# Fitting a nanobody to MmeI

A lone tryptophan sits among leucines, valines and asparagines in a mostly helical patch of MmeI, a type IIL restriction-modification enzyme from Corynebacterium. This patch is the target for a 119-residue nanobody. Every structure and binding change here comes from computation, with no measurement to confirm it.

Target sequence: MDGGNYLFTDDQFREFLSRDPEARQYFHPWIGCKEFLHGYHRRVLWTGDMSPAELEAHPFIAERVKAVHDFRLQSSSTQTVRLAGKPQRFHVENMPDGKSIVVPKVSSERRRYIPLGMIEPETFASDLVFLIPNASLFLFGVLHSEIHNVWMRAVAGRLKSDYRYSAGVVYNNFVFPGVTDKQRKDVEEAAQRVLNARGNYKDVMLADMYDPDDEWMYPELFGAHSELDSAVAQCYGFALDGLEHDEKEQFILSELLTRHAKIVS

Starting nanobody: EVQLVESGGGVVQPGGSLRLSCAASGSISSNSVMAWYRQAPGKQRELVALIFSSGIIVSADSVKGRFTISRVNAKDTVYLQMNSLRPEDTALYYCYMLVLGEDSSRNYWGQGTLVTVSS

Co-folded model of the target and the binder:
């Protein structure tokens, strides 16, 4: 919905605060699929719980609320005016204490690994990403591994040629490994090396790092992914070394589906 | 409720061919995995082949090159073309379907169709 009145670039945010410094408390970091993949920084103005007195004290915020109301006038639904701020309401009411994993809901079919990330608890998210709140680095590592990506490619739906990652179909049906304390630590350390390697490539977007044609440009990152894949394979007890690409995928899927069938039955 | 009905089993000479089919009835979501399993007397049930709605196939090593799984999504039907049959392929063959739902997954088993390979 392009009211555009609640999403701010860094320049727009600074300009708004120059006129109303006390409005800072109503702004939150915001992340959508494009912002995550391309490294754009956005903020959202959240007005959903502002009282009439608060709006009166902030005339430039009130101006934006009126602009959104006028833009949506054609819908004529009074309830839709209250939803104008669209970070999801539950994020405000149920903000997690720890970091969340960000999973883009739509990903190019070309990617070997879906780019995943960790975001701070105060960040609002669009409905174009799936968030896993209060997530461990172990969980991040397993989801960012080749084993999870093989599963996702096999079961995910499509939006045109792109994969659609849904919580129900992909995440909730994925069988996680049972692990020892050492195995958990090994995965967490490998996952941290993936995150560290991504941070070393200044000014490079995640979308570019995870383009399979460009993996040769990021040897530290994909070396870390190789170590992560090995650590996760050990958690499952999978012997994947020496298997060709198709044989490896068939082995992983057969093992995951066998375990899934035992749980469902 | 989904019901799976297998057909195409029978008695065949070694080296022969059979084509199994399994039709699903009832309310079916488009996101499913369909498969054939088999169980020989005194043995554990084992995967023969499976196919995702996307067309991705997984086959057991023992049947690669001889058995071909396929599906027709519009008919909710899965097929197993079995060529170069051997006595060790003698088993009760079960159709299996896993429906991957947004809230929960469900699995379904057919009652089985007998394949006997004997000289």
């Amino acid at each position: 919905m392009d009211g555009g009145n609640y999403l701010f670039t860094d320049d727009q945010f600074r300009e708004f605060l120059s006129r109303d410094p006390e409005a800072r408390q109503y702004f939150h970091p915001w992340i959508g699929c494009k912002e995550f993949l391309h490294g754009y920084h956005r903020r959202v103005l959240w007005t959903g719980d502002m009282s009439p007195a608060e709006l009166e004290a902030h005339p430039f915020i009130a101006e934006r609320v009126k602009a959104v109301h006028d833009f949506r006038l054609q819908s004529s639904s009074t309830q839709t005016v209250r939803l104008a701020g669209k970070p999801q309401r539950f994020h405000v009411e149920n903000m997690p204490d720890g970091k969340s994993i960000v999973v883009p809901k739509v990903s190019s079919e070309r990617r070997r690994y879906i780019p995943l990330g960790m975001i701070e608890p105060e960040t609002f998210a669009s409905d174009l990403v799936f968030l896993i709140p209060n997530a461990s680095l172990f969980l991040f590592g397993v989801l960012h591994s080749e084993i999870h990506n093989v599963w996702m490619r096999a079961v995910a739906g499509r939006l045109k040629s792109d994969y659609r990652y849904s919580a129900g179909v992909v995440y909730n049906n994925f069988v996680f490994p049972g692990v020892t304390d050492k195995q958990r630590k090994d995965v967490e350390e490998a996952a941290q090396r993936v995150l560290n390697a991504r941070g070393n490539y200044k000014d490079v977007m995640l979308a570019d790092m995870y383009d399979p044609d460009d993996e040769w440009m990021y040897p530290e990152l994909f070396g870390a992914h190789s170590e992560l894949d090995s650590a996760v394979a050990q958690c499952y007890g999978f012997a994947l070394d020496g298997l060709e690409h198709d044989e490896k995928e068939q082995f992983i899927l057969s093992e995951l589906l066998t375990r899934h069938a035992k749980i469902v039955s | 409720e989904v019901q799976l009905v297998e057909s195409g089993g029978g008695v065949v000479q070694p080296g022969g061919s059979l084509r199994l089919s399994c039709a699903a009835s009832g309310s079916i979501s488009s996101n499913s995995v369909m498969a054939w399993y088999r169980q020989a007397p005194g043995k554990q049930r084992e995967l023969v082949a499976l196919i995702f709605s996307s067309g991705i196939i997984v086959s057991a090593d023992s049947v690669k090159g001889r058995f071909t799984i396929s599906r027709v999504n519009a008919k909710d039907t899965v097929y197993l073309q079995m060529n170069s049959l051997r006595p060790e392929d003698t088993a009760l063959y079960y159709c299996y379907m896993l429906v991957l739902g947004e809230d929960s997954s469900r699995n379904y088993w057919g009652q089985g169709t007998l394949v006997t390979v004997s000289s």

Numbering runs sequentially along each chain, without an antibody scheme. Substitutions are always in the nanobody, and each trial builds on the best design so far, the incumbent.

## CDR2 and CDR3

Problem: If we introduce I57→K + N107→T, should we expect a better binder?

Solution: Yes, improvement is expected, and both substitutions stay. Position 57 in CDR2 still grazes target Q250, while 107 in CDR3 goes from brushing target A261, V264 and S265 to brushing only V264. Framework K64 loses its hydrogen bond to target Q250, so the contacts do not explain the gain.

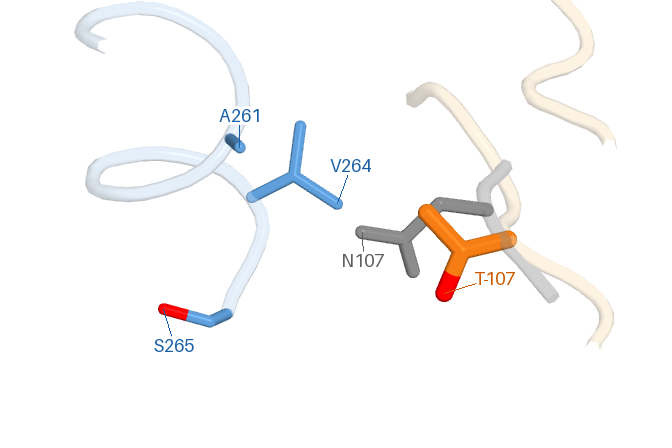
N107→T, with the old side chain gray, the new one orange, and target A261, V264 and S265 blue. Throughout, dashed lines are the polar contacts of just the one model drawn; the text counts only contacts that most of the models share.

Problem: Does K57→S + S59→D leave binding unchanged?

Solution: No, predicted binding falls sharply, and the incumbent stands. Both CDR2 residues lightly touch target Q250 beforehand, and the variant cannot be placed reliably. The shift toward negative charge is one possible cause.

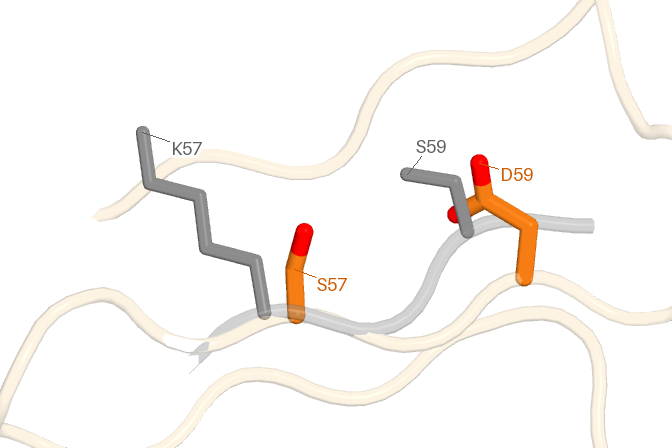
K57→S + S59→D, with no target residue near enough to draw.

Problem: Which way does L100→M + E102→D + T107→Q shift affinity?

Solution: Steeply downward, by prediction, so none is kept. In the incumbent's CDR3, L100 rests against target V155 and N173, E102 meets target G168, and T107 skims target V264. With no dependable model of the new complex, blame cannot be assigned.

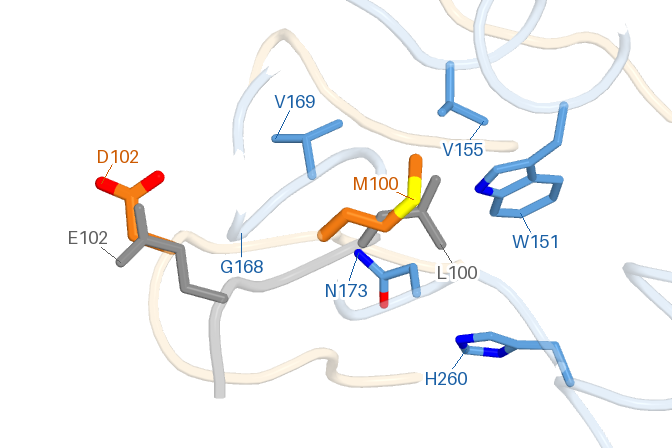
L100→M + E102→D near target W151, V155, G168 and N173.

Problem: Should we expect S54→T + I56→V + T107→Q to improve the binder?

Solution: Yes, predicted binding improves, making this the incumbent. T54 keeps serine's hydrogen bond to the backbone of target A154 and, with an extra methyl group, adds packing against A154 and V155. The smaller V56 still reaches target A154, and the longer Q107 now settles against target V264. Closer nonpolar contact plausibly helps, though no substitution is tested alone.

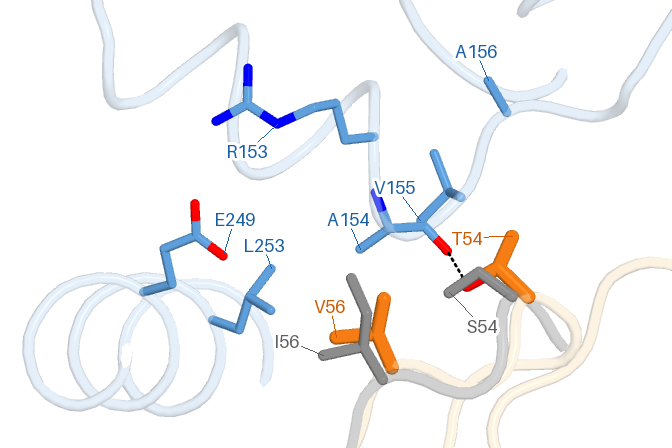
S54→T + I56→V beside target A154, V155 and L253.

Problem: Is binding the same after F52→K + V56→W?

Solution: No, computed binding drops heavily, and the variant is discarded without a credible bound structure. In the incumbent's CDR2, F52 covers target A154, V155, L253 and L257, and V56 adjoins A154. Lysine probably buries a charge in this greasy patch, while tryptophan may crowd it.

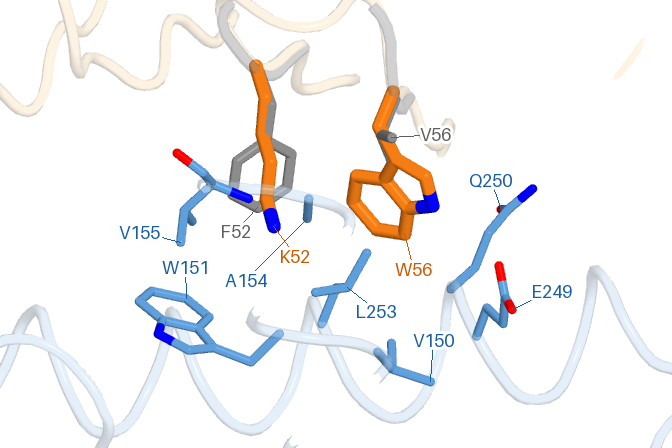
F52→K + V56→W laid onto the earlier design's pose, near target W151, A154, V155 and L253.

Problem: In which direction does T54→Y + V58→S + Q107→N move affinity?

Solution: Neither; predicted affinity is about the same, and the incumbent remains. Y54 trades threonine's hydrogen bond and packing for contact with target G157 and R158. S58 keeps contact with target Q250 and adds hydrogen bonds to its backbone and to S254, while N107 lets go of target V264. Other contacts come and go, and the changes appear to cancel.

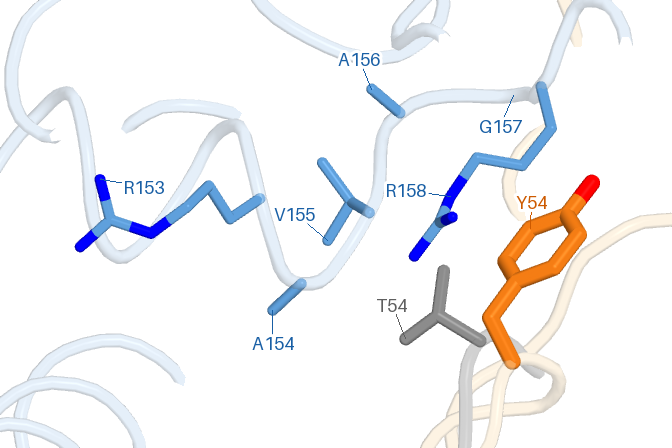
T54→Y alongside target A154, V155, G157 and R158.

Problem: Would L50→H + Y96→L make a better binder?

Solution: No, expect a large decline, so neither stays. L50 in CDR2 lies against target L257, whereas Y96 in CDR3 hardly reaches target A261. The variant's placement is uncertain, but polar histidine may be a poor partner for the target's leucine.

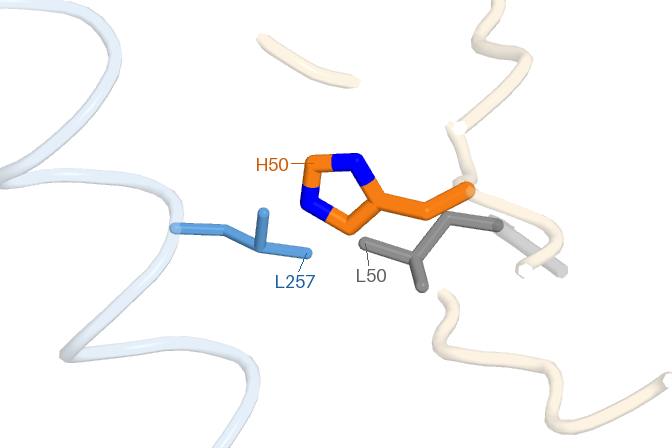
L50→H next to target L257.

Problem: Does S105→Y + Q107→W leave binding as it is?

Solution: No, modelled binding is far weaker, and the pair is dropped. In the incumbent's CDR3, S105 hydrogen-bonds to target N173 and H260, and both residues lean on target V264. Two bulky rings may not fit here, though no trustworthy structure emerges to show it.

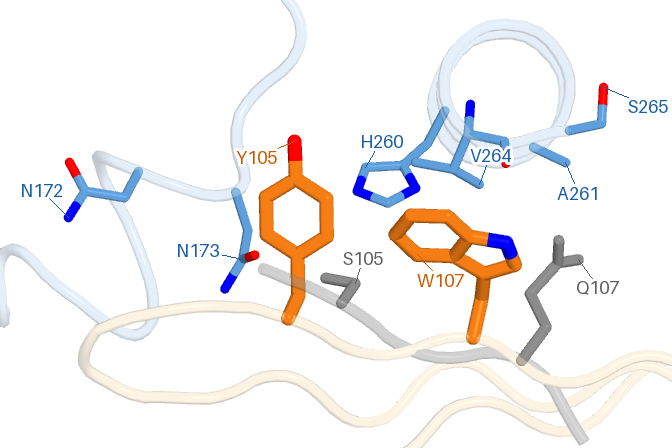
S105→Y + Q107→W near target N173, H260 and V264.

Problem: Where does T54→S + L100→I take affinity?

Solution: Far downward in the prediction, leaving the incumbent in place. The variant has no reliable placement. Serine at 54 bonds to target A154 in earlier incumbents, so suspicion falls on position 100, where leucine nestles against target W151, V155 and N173. Isoleucine branches closer to the backbone and may fit poorly.

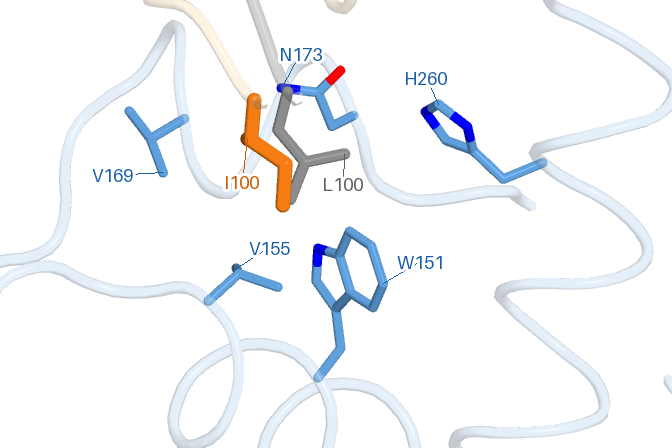
L100→I among target W151, V155, N173 and H260.

## CDR1 and CDR3

Problem: If we introduce S32→N + R106→S, should the binder improve?

Solution: Yes, improvement is expected, and both carry forward. Position 32 in CDR1 has no lasting target contact either way, and 106 in CDR3 still only brushes target V264. Elsewhere, the nanobody's S59 backbone gains a hydrogen bond to target Q250, and its L100 reaches target H260. The benefit may be indirect, through how the loops settle.

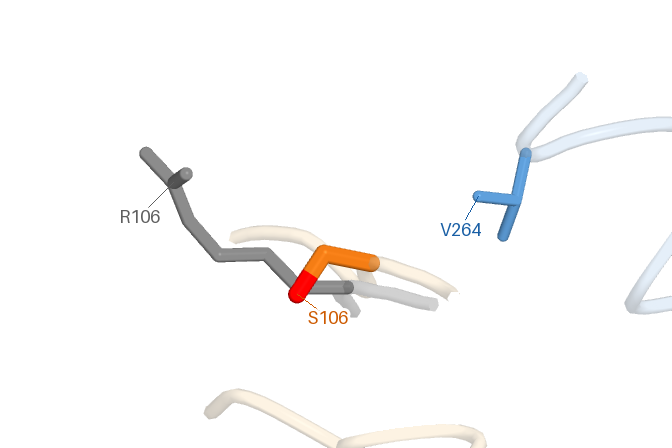
R106→S beside target V264.

Problem: Is binding unchanged by L100→M + E102→D alone?

Solution: No, predicted binding goes down, and the incumbent holds. M100 retains target W151, N173 and H260 but loses V155. The shorter D102 gives up packing against target G168 and a backbone hydrogen bond to target N172. The nanobody's G101 also loses its backbone bond to target N173, and new contacts between Q107 and target A261 apparently fail to compensate.

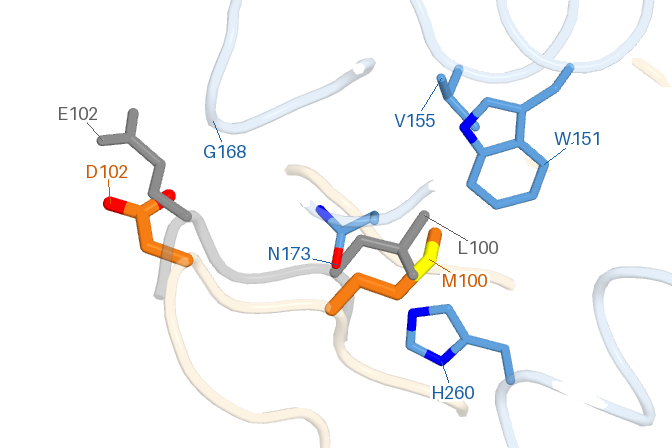
L100→M + E102→D with target W151, V155, G168, N173 and H260.

Problem: Which way does V99→N + L100→M + E102→D shift affinity?

Solution: Neither way; affinity is predicted to stay about level, so nothing is adopted. M100 and D102 shed the same contacts as before. The nanobody's S59, G101 and S105 lose hydrogen bonds, while its N31 gains one to the backbone of target V169. Compared with the previous trial, N99 seems to offset the penalty without steadily touching the target.

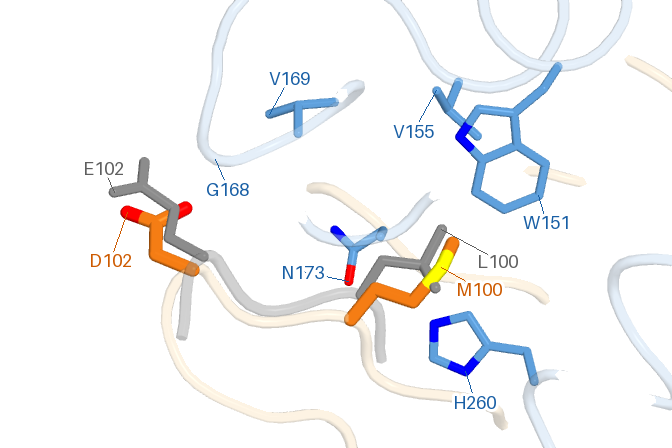
L100→M + E102→D near target V155, G168, V169 and N173.

Problem: Should we expect a gain from L100→M + E102→D + D103→S?

Solution: No, expect no meaningful change, and the incumbent stays. Positions 100 and 102 repeat their losses, and 103 makes no stable target contact as either residue. The nanobody's N31 again bonds to target V169, and G101 keeps its bond to target N173, although S105 loses its own. S103 appears to compensate indirectly, perhaps through loop shape or charge.

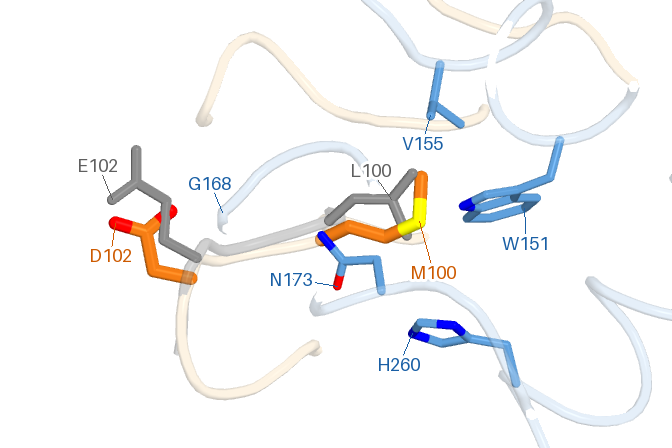
L100→M + E102→D beside target W151, G168, N173 and H260.

Problem: Does S29→F + V99→N leave binding unchanged?

Solution: No, predicted binding goes up, and this becomes the incumbent. Neither 29 in CDR1 nor 99 in CDR3 steadily touches the target, before or after. The nanobody's L100 actually loses packing with target W151 and H260, and its S105 loses the bond to target N173. The contacts leave this gain unexplained.

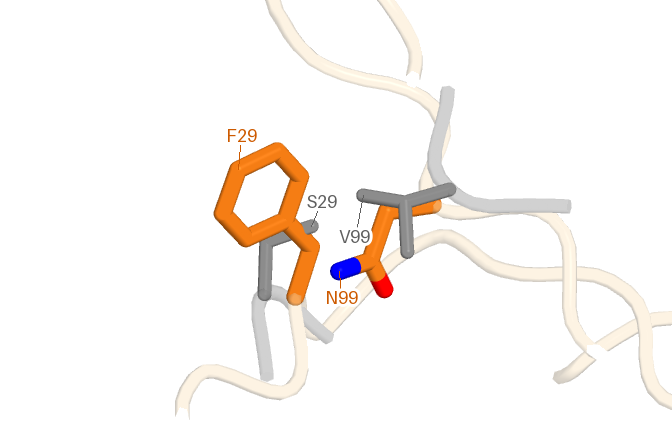
S29→F + V99→N, with no target residue close enough to show.

Problem: In which direction does N31→Q + S105→T move affinity?

Solution: Downward; affinity is expected to drop, so neither is kept. In CDR1, Q31 touches target G157 and V169 but lacks asparagine's hydrogen bond to the V155 backbone, perhaps because it is too long. In CDR3, T105 bonds to and packs against target N173, and E102 bonds to target S166, but G101's bond to N173 disappears. The nanobody's F52 and T54 also lose some packing, so either substitution could be responsible.

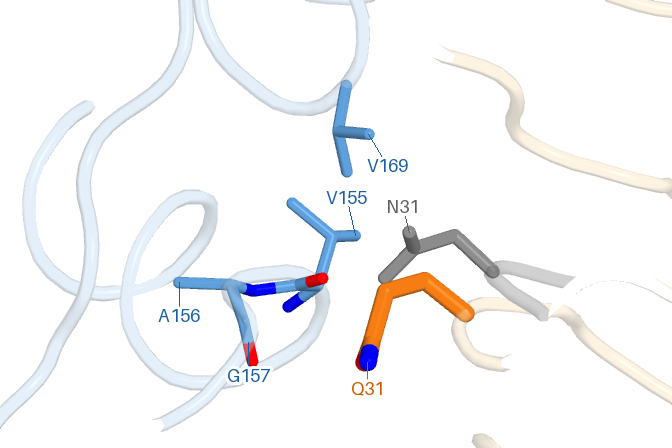
N31→Q near target V155, A156, G157 and V169.

## The whole interface

The best design carries S29→F + S32→N + S54→T + I56→V + I57→K + V99→N + R106→S + N107→Q. It is predicted to bind far better than the start, with a confidently modelled interface.

Final nanobody: EVQLVESGGGVVQPGGSLRLSCAASGSIFSNNVMAWYRQAPGKQRELVALIFSTGVKVSADSVKGRFTISRVNAKDTVYLQMNSLRPEDTALYYCYMLNLGEDSSSQYWGQGTLVTVSS

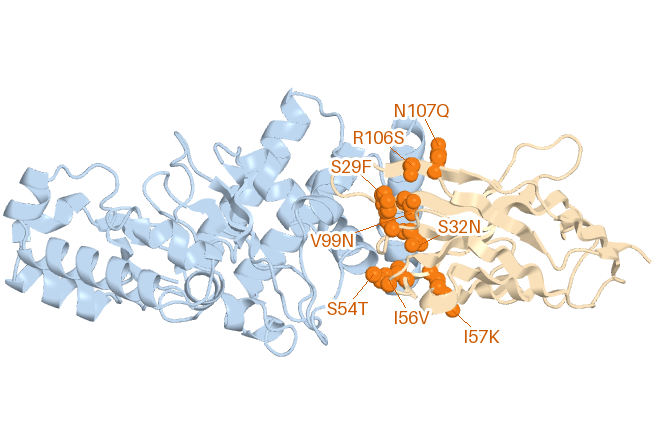
The final complex, with the target pale blue, the nanobody pale orange, and side chains that differ from the start as orange spheres.

The predictions favor a hydrophobic CDR2 face, with L50, F52, V56 and V58 covering the patch around target A154, V155, L253 and L257. The nanobody's V33 and L98 extend that face to target L257 and H260. Beside it, compact hydrogen-bonding side chains, N31 and T54, suit the backbone of target V155 and A154.

In CDR3, they favor leucine at 100 against target V155 and N173, backbone bonds from G101 and E102 to target N173 and N172, and a glutamine at 107 long enough to reach target V264. Positions with little direct contact, such as 29, 32, 99 and 106, are also worth varying.

The cautions come from combined substitutions, so they are tentative. The predictions disfavor charged or polar replacements at 50 and 52, large rings at 56, 105 and 107, a more negative stretch from 57 to 59, a longer side chain at 31, and reshaping the leucine at 100.